# Minibinder design against a Pentapetalae PABC domain

This site poses a problem of mixed chemistry. The target, a PABC domain-containing protein from Pentapetalae, presents a helical surface where leucines, small residues and a tyrosine lie among glutamates and other polar groups. A binder has to cover the greasy parts without leaving charges or hydrogen-bonding groups buried and unpaired. All structures and changes in binding described here come from computation, not from measurement.

Target sequence: MLGENLYPLVEQLDPDAAAKVTGMLLEMDQTEVLHLLESPEALKAKVAEAMEVLRTVARQQAGGAADHLASLSLKGNLVS

Starting design: MSRELLRLFKELIREEMLASEEFPRRDVEEILEILEEVGGEGFAAFFSRLEERFRRRRSEEFVREMFKDLSKIFREARRRASS

The two are predicted to dock like this:
């Protein structure tokens, strides 16, 4: 029963981000995870989605959300 | 990750990985310590932290087998938590 494994499949698709992507995928609904294990095409698509999420989050954090500027300003304008 | 899932995951890591002797006991204990550190940050954060800690100290084969085993154990923990 423990023979099925997501990590090697993700590693083949994206070796550099395999750990992070596998972790993201394992947090999904278990029924969907089982589907990914049985469908190479579904897995490939989901890995691509996960990579897009990672790229989007990185851009939002880098693009200077108001919270980023507010955090830096706390040292300059606010004491607490 | 729910508190019940985290508890089951930790228990299964001890039972499966320590018993298998595939990995040195010290490395399995470090995996458990990292899981405690990450706690509620999420499973993706756990895997990222493991990669940071082990990639430079262990072979690629070691790291691959570690993630394979942890992925299988987590899925089993999910199954038990949802029963």
């Amino acid at each position: 029963m423990l023979g099925e494994n997501l990590y090697p499949l993700v590693e083949q698709l994206d070796p550099d981000a395999a750990a992070k992507v596998t972790g993201m995928l394992l947090e999904m609904d278990q029924t969907e995870v089982l589907h990914l294990l049985e469908s190479p095409e579904a897995l490939k698509a989901k890995v691509a989605e996960a990579m897009e999420v990672l790229r989007t989050v990185a851009r939002q954090q880098a693009g200077g959300a108001a919270d980023h500027l507010a955090s830096l300003s706390l040292k300059g304008n606010l004491v607490s | 990750m729910s508190r019940e899932l985290l508890r089951l995951f930790k228990e299964l890591i001890r039972e499966e990985m320590l018993a298998s002797e595939e990995f040195p006991r010290r490395d399995v204990e470090e995996i458990l310590e990292i899981l405690e550190e990450v706690g509620g940050e999420g499973f993706a954060a756990f895997f990222s932290r493991l990669e940071e800690r082990f990639r430079r100290r262990r072979s690629e084969e070691f790291v691959r087998e570690m993630f394979k085993d942890l992925s299988k154990i987590f899925r089993e923990a999910r199954r038990r938590a949802s029963s």

The binder has 83 residues and meets the target with its third and fourth helices. Each mutant is made from the best design so far and compared with it.

Mutant 1. F67N and R75I both change helix 4. Binder Phe67 rests on target Tyr7 and Ala19, while binder Arg75 lies against target Leu26 and Leu37 and hydrogen-bonds with Glu4 and Gln30. The pair is expected to hurt binding. No reliable pose emerges, so the new contacts are unknown. Trading a greasy ring for a small amide may be costly, but so may losing the arginine's reach.

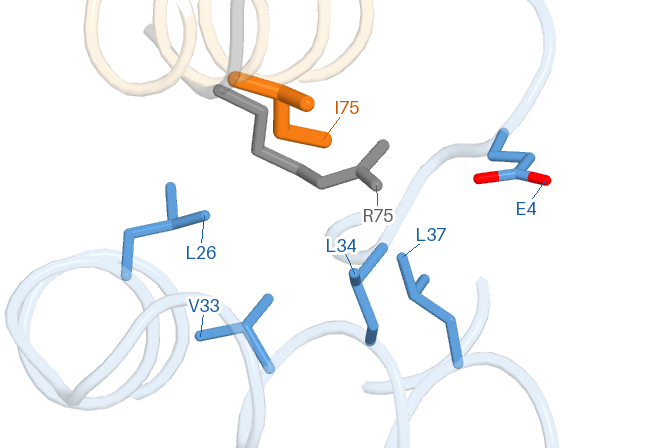
R75I overlaid on the earlier pose near target Glu4, Leu26, Val33, Leu34 and Leu37, with the old side chain gray, the new one orange and target residues blue. Here and below, any dashes link polar atoms that lie close in one sampled model; the description keeps to bonds found in a majority of the models.

Mutant 2. F67L replaces the binder ring that contacts target Tyr7 and Ala19, and R79Q replaces an arginine that only grazes target Gln30. The result is a predicted loss, with no dependable placement of the binder. Position 67 is the likelier cause, since it has more contact to lose and leucine lacks a broad aromatic face.

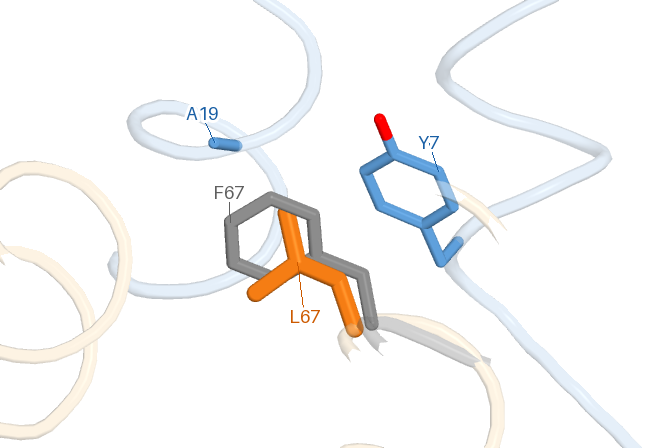
F67L overlaid on the earlier pose, beside target Tyr7 and Ala19.

Mutant 3. R64V and R75H remove two binder arginines. Arg64 lies along target Tyr7 and forms a salt bridge with Glu11, and Arg75 contacts target Glu4, Leu26, Gln30 and Leu37. This mutant is predicted to bind far more weakly, and its pose is uncertain. Both replacements are shorter and largely uncharged, so either could leave its partners out of reach.

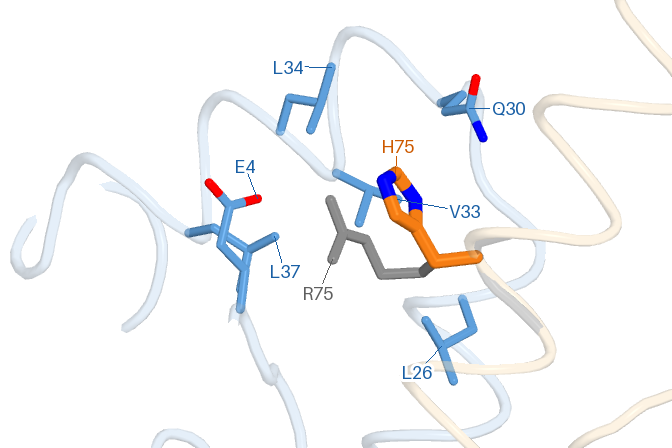
R75H overlaid on the earlier pose, among target Glu4, Leu26, Gln30, Val33, Leu34 and Leu37.

Mutant 4. K72R changes a binder lysine that just brushes target Asn5, and R78F changes an arginine that hydrogen-bonds to the backbone of target Leu26 and Met28. Together they are expected to hurt, and they yield no trustworthy pose. The backbone carbonyls at the end of this target helix need hydrogen-bond donors, which a phenyl ring cannot supply. That makes R78F the more plausible culprit, though it is not tested alone.

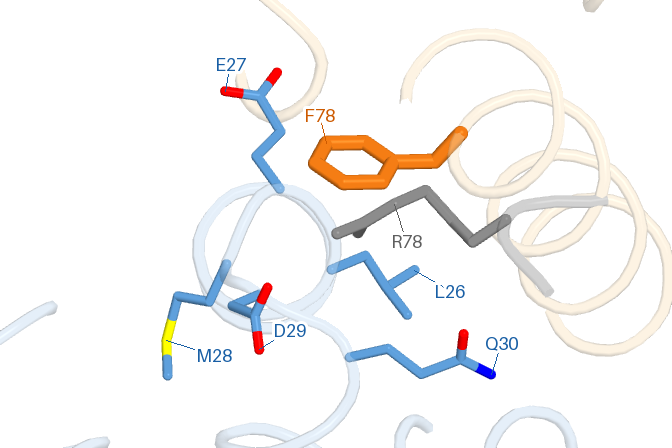
R78F beside the target stretch from Leu26 to Gln30.

Mutant 5. R79Q now appears by itself, at the binder position on the fringe of target Gln30. Predicted binding is essentially unchanged, and the swap is not kept. The glutamine makes the same glancing contact as the arginine. This supports F67L as the source of the loss in mutant 2.

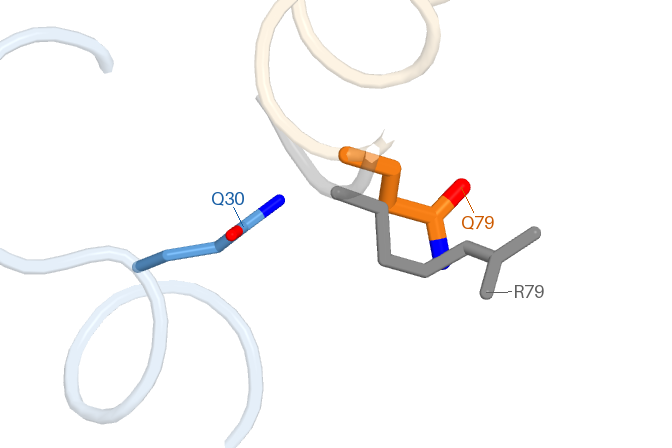
R79Q near target Gln30.

Mutant 6. R64I is a single swap of the binder arginine that contacts target Tyr7 and pairs with Glu11. A large predicted loss follows, and the binder has no reliable pose. Isoleucine could offer greasy contact to the tyrosine but has no charge for the glutamate, which suggests that the salt bridge, or the arginine's length, matters greatly.

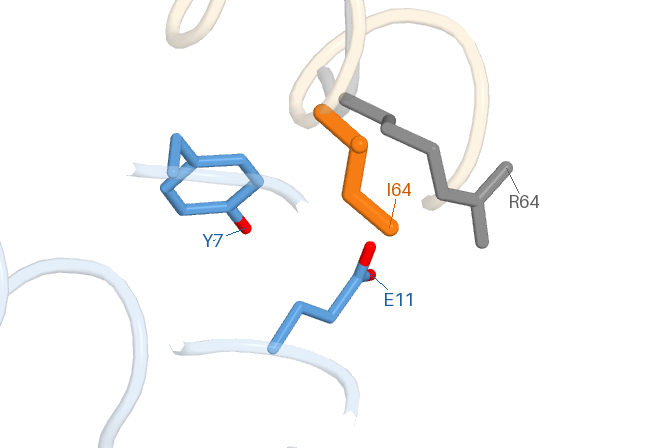
R64I overlaid on the earlier pose, next to target Tyr7 and Glu11.

Mutant 7. E51M replaces a helix 3 glutamate resting on target Ala19, and R64L replaces the binder's partner for target Tyr7 and Glu11. The combination is expected to hurt badly, and the model gives no credible complex. Valine, isoleucine and leucine at position 64 have now all accompanied large predicted losses, so the missing arginine probably suffices to explain this one. The effect of Met51 remains unknown.

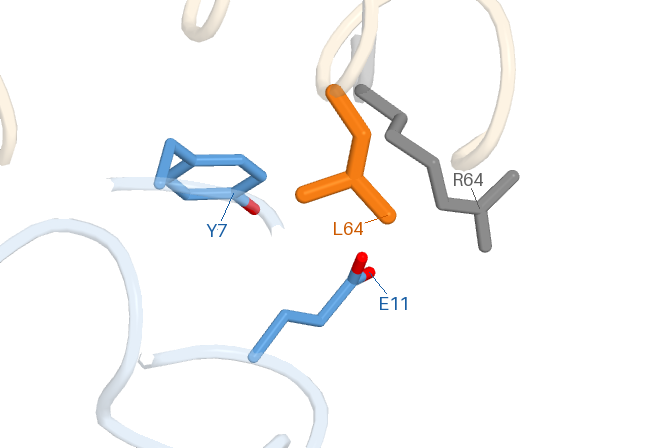
R64L overlaid on the earlier pose, facing target Tyr7 and Glu11.

Mutant 8. S71A alters a binder serine in light contact with target Asn5, Tyr7, Thr22 and Leu26. R75M alters the arginine that lies on target Leu26 and Leu37 and hydrogen-bonds with Glu4 and Gln30. The pair gives a predicted gain and becomes the best design so far. Ala71 keeps the serine's light contacts, while Met75 settles against target Leu26, Val33 and Leu34. A long, flexible, uncharged side chain probably suits this greasy patch better than arginine, and alanine favors a helix while removing a hydroxyl from the interface. Neither swap can be credited separately.

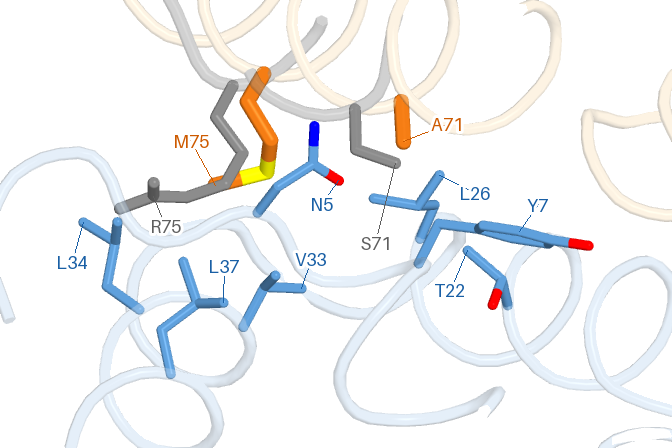
R75M and S71A with target Asn5, Tyr7, Thr22, Leu26, Val33, Leu34 and Leu37.

Mutant 9. F67Y adds a hydroxyl to the binder ring that sits on target Tyr7 and Ala19. The mutant is predicted to bind much more weakly, and no convincing pose is found. An aromatic ring alone is evidently not enough. The space may be too snug for the hydroxyl, or may offer it no partner.

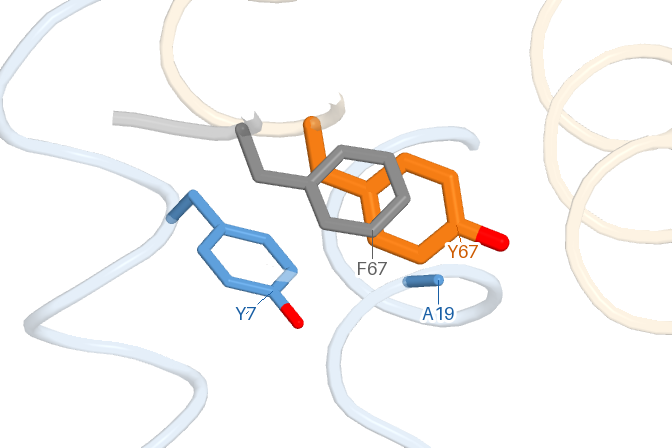
F67Y beside target Tyr7 and Ala19.

Mutant 10. M75H replaces the binder methionine that covers target Leu26, Val33 and Leu34. The predicted loss is large. His75 keeps only Leu34, and binder Phe47 also loses its contact with target Leu26. A short, rigid, polar ring seems unable to span this patch, so it may also have contributed to the loss in mutant 3.

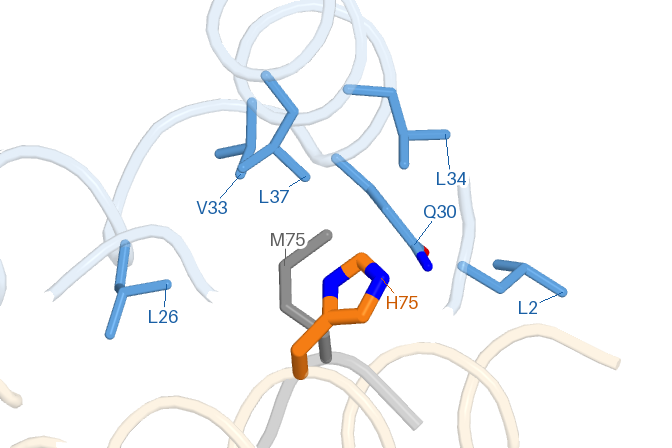
M75H among target Leu2, Leu26, Gln30, Val33, Leu34 and Leu37.

Mutant 11. F47S and F67I remove two binder rings. Phe47 covers target Ala19, Thr22, Gly23 and Leu26, and Phe67 contacts target Tyr7 and Ala19. Weaker binding is predicted, and the binder shifts. Ser47, Ile67, Phe43 and Glu51 all now touch target Lys20, Ile67 retains Ala19, and binder Ser48 hydrogen-bonds to target Gln61. Meanwhile, binder Phe43 leaves target Leu26, Ala44 loses its hydrogen bond to Glu27, and the Arg64 salt bridge to Glu11 breaks. The two rings probably help hold the binder in register, and the new contacts do not appear to compensate.

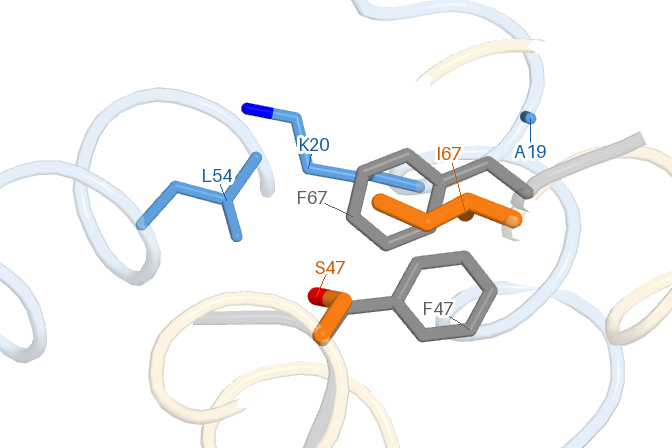
F47S and F67I with the old binder overlaid on the new pose, near target Ala19, Lys20 and Leu54.

Mutant 12. F47P and E51K both change helix 3, where binder Phe47 spans target Ala19, Thr22, Gly23 and Leu26 and Glu51 skims target Asp16, Ala19 and Lys20. These swaps are expected to hurt severely, and the pose cannot be trusted. Like serine, proline gives up the ring's coverage, and it may also distort the helix. Any effect of the charge reversal at position 51 cannot be separated out.

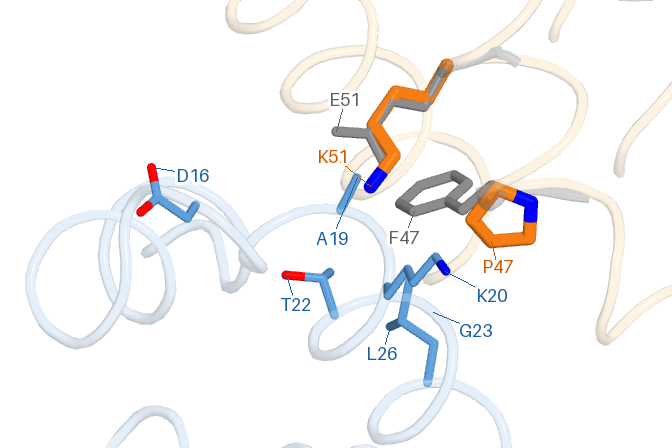
F47P and E51K overlaid on the earlier pose, with target Asp16, Ala19, Lys20, Thr22, Gly23 and Leu26.

Mutant 13. K68V swaps a binder lysine that lies against target Tyr7 and Pro8 and has a backbone hydrogen bond with Asn5. The outcome is a predicted loss. Val68 touches all three residues, but the hydrogen bond is gone. Valine's poorer fit to a helix, or the loss of positive charge near an acidic stretch of the target, may also count.

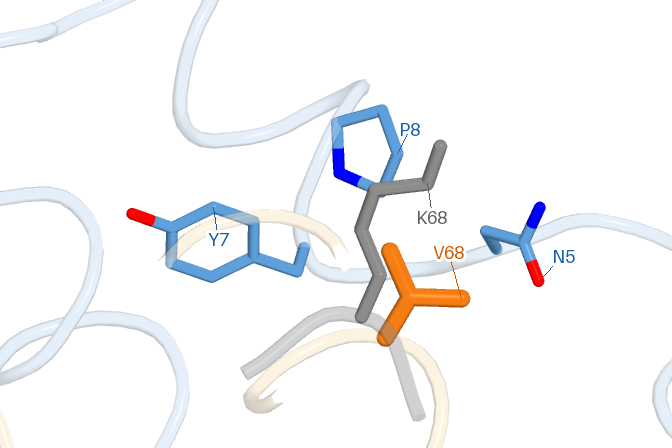
K68V against target Asn5, Tyr7 and Pro8.

Mutant 14. K72M removes the charge from a binder residue that scarcely reaches target Asn5. It makes no appreciable difference to predicted binding, so Lys72 stays. Methionine is just as loosely engaged with Asn5, suggesting that this position contributes little in the current design.

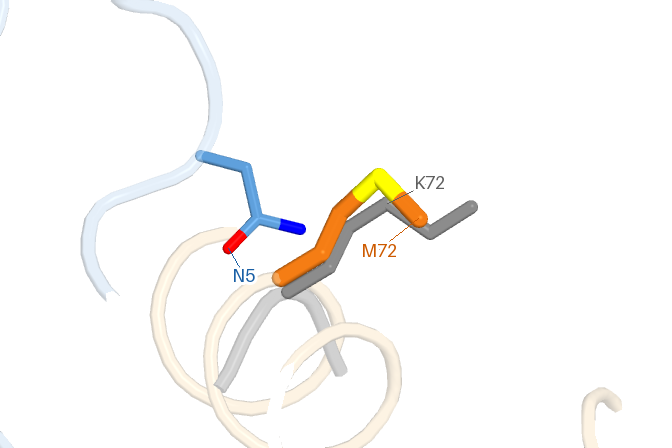
K72M near target Asn5.

Mutant 15. R78K changes the binder arginine that hydrogen-bonds to the backbone of target Leu26 and Met28 and leans on Gln30. The swap is expected to help and joins S71A and R75M in the best design so far. Lys78 keeps all these contacts and adds a hydrogen bond to Gln30. Its compact ammonium group probably fits this cluster of acceptors better, while supplying the donors that phenylalanine lacked in mutant 4.

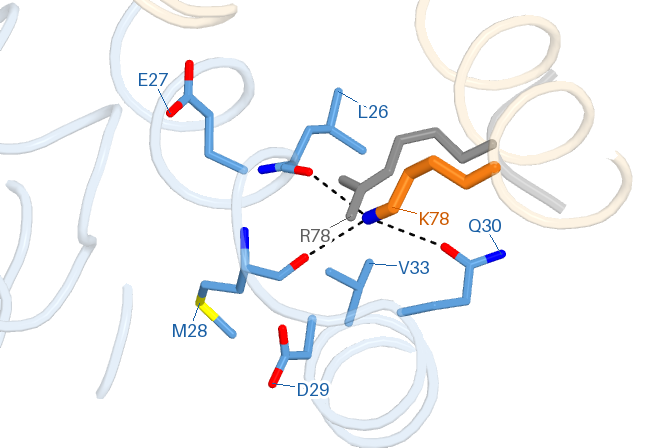
R78K with target Leu26, Glu27, Met28, Asp29, Gln30 and Val33.

Mutant 16. A44G trims a binder alanine that sits on target Gly23 and Met24 and has a backbone hydrogen bond with Glu27. E51H replaces the glutamate on target Ala19. The mutant is predicted to bind more tightly, and both swaps are carried forward. Gly44 only skims target Lys20, Gly23 and Met24, and His51 still rests on Ala19. On helix 4, Lys68 and Lys72 gain contact with target Glu4 and Ala71 closes on Leu26, although Lys68 loses its hydrogen bond to Asn5. The local contacts do not explain the gain. The binder may settle slightly differently, or benefit from carrying less negative charge against an acidic target.

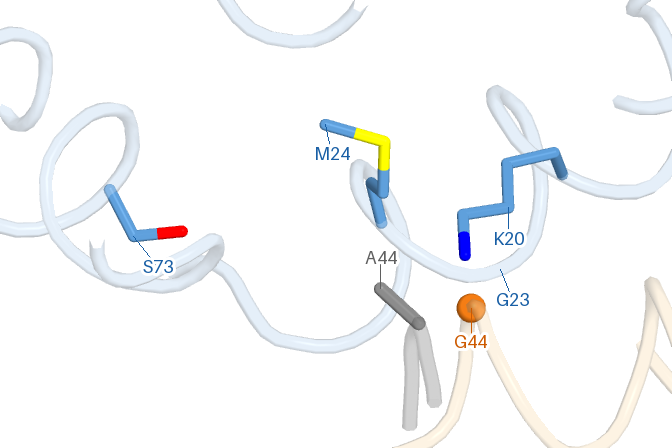
A44G with target Lys20, Gly23, Met24 and Ser73.

Mutant 17. F67V shrinks the binder residue on target Tyr7 and Ala19, while A71L enlarges the one on target Leu26. A large loss is predicted, with no reliable pose. Valine probably leaves a gap where the ring was, and leucine may crowd a space that accommodates serine or alanine. Either could be responsible.

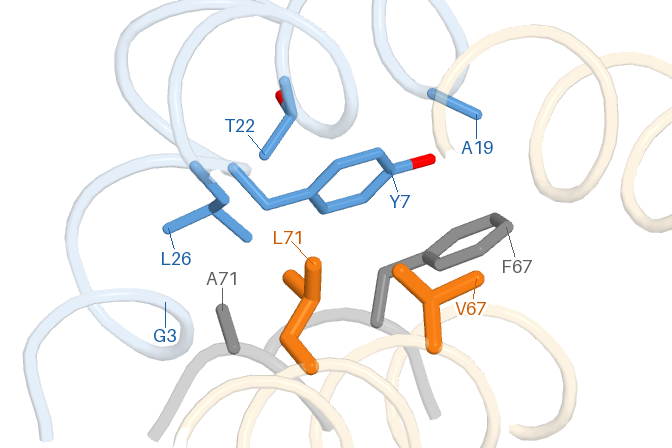
A71L and F67V overlaid on the earlier pose, with target Gly3, Tyr7, Ala19, Thr22 and Leu26.

The best design overall is mutant 16, which carries A44G, E51H, S71A, R75M and R78K. It is predicted to bind far more tightly than the starting design, and its interface is modelled with confidence.

Final design: MSRELLRLFKELIREEMLASEEFPRRDVEEILEILEEVGGEGFGAFFSRLHERFRRRRSEEFVREMFKDLAKIFMEAKRRASS

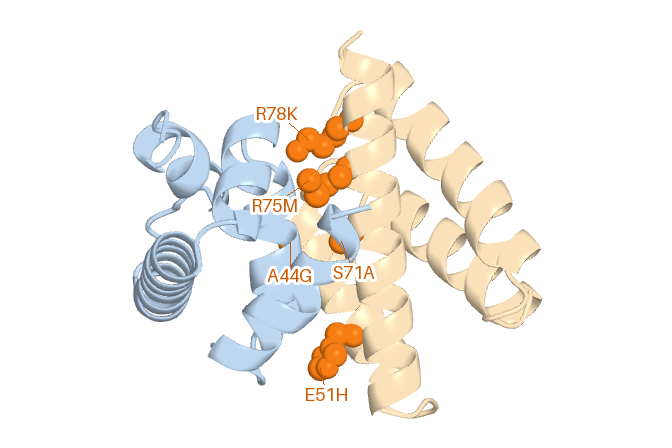
The final complex, with the target pale blue, the binder pale orange and the side chains that differ from the start as orange spheres.

The predictions favor a greasy core with well-placed positive charges around it. Binder Phe43, Phe47, Ala71, Phe74 and Met75 surround target Leu26, while Phe47 and Phe67 flank target Ala19 and Phe67 also meets Tyr7. Phenylalanine is preferred at 47 and 67, where every mutant with a replacement fares worse, although only F67Y is tested alone. Phe43 and Phe74 are never varied. Position 75 favors a long, flexible, nonpolar side chain that reaches target Val33, Leu34 and Leu37, and position 71 appears to suit a small one.

At the edges, the predictions favor arginine at binder position 64 for target Glu11, and lysine at 78 for the Leu26 and Met28 backbone and for Gln30. Lysine is preferred to valine at 68. Lys72 ends up in a salt bridge with target Glu4, so its earlier tolerance of methionine may no longer hold, whereas position 79 seems to matter little. Gly44 and His51 are supported only as a pair. The changes to avoid are aliphatic residues at 64, histidine at 75, tyrosine or smaller side chains at 67 and, on less direct evidence, serine or proline at 47, bulk at 71 and a side chain without donors at 78.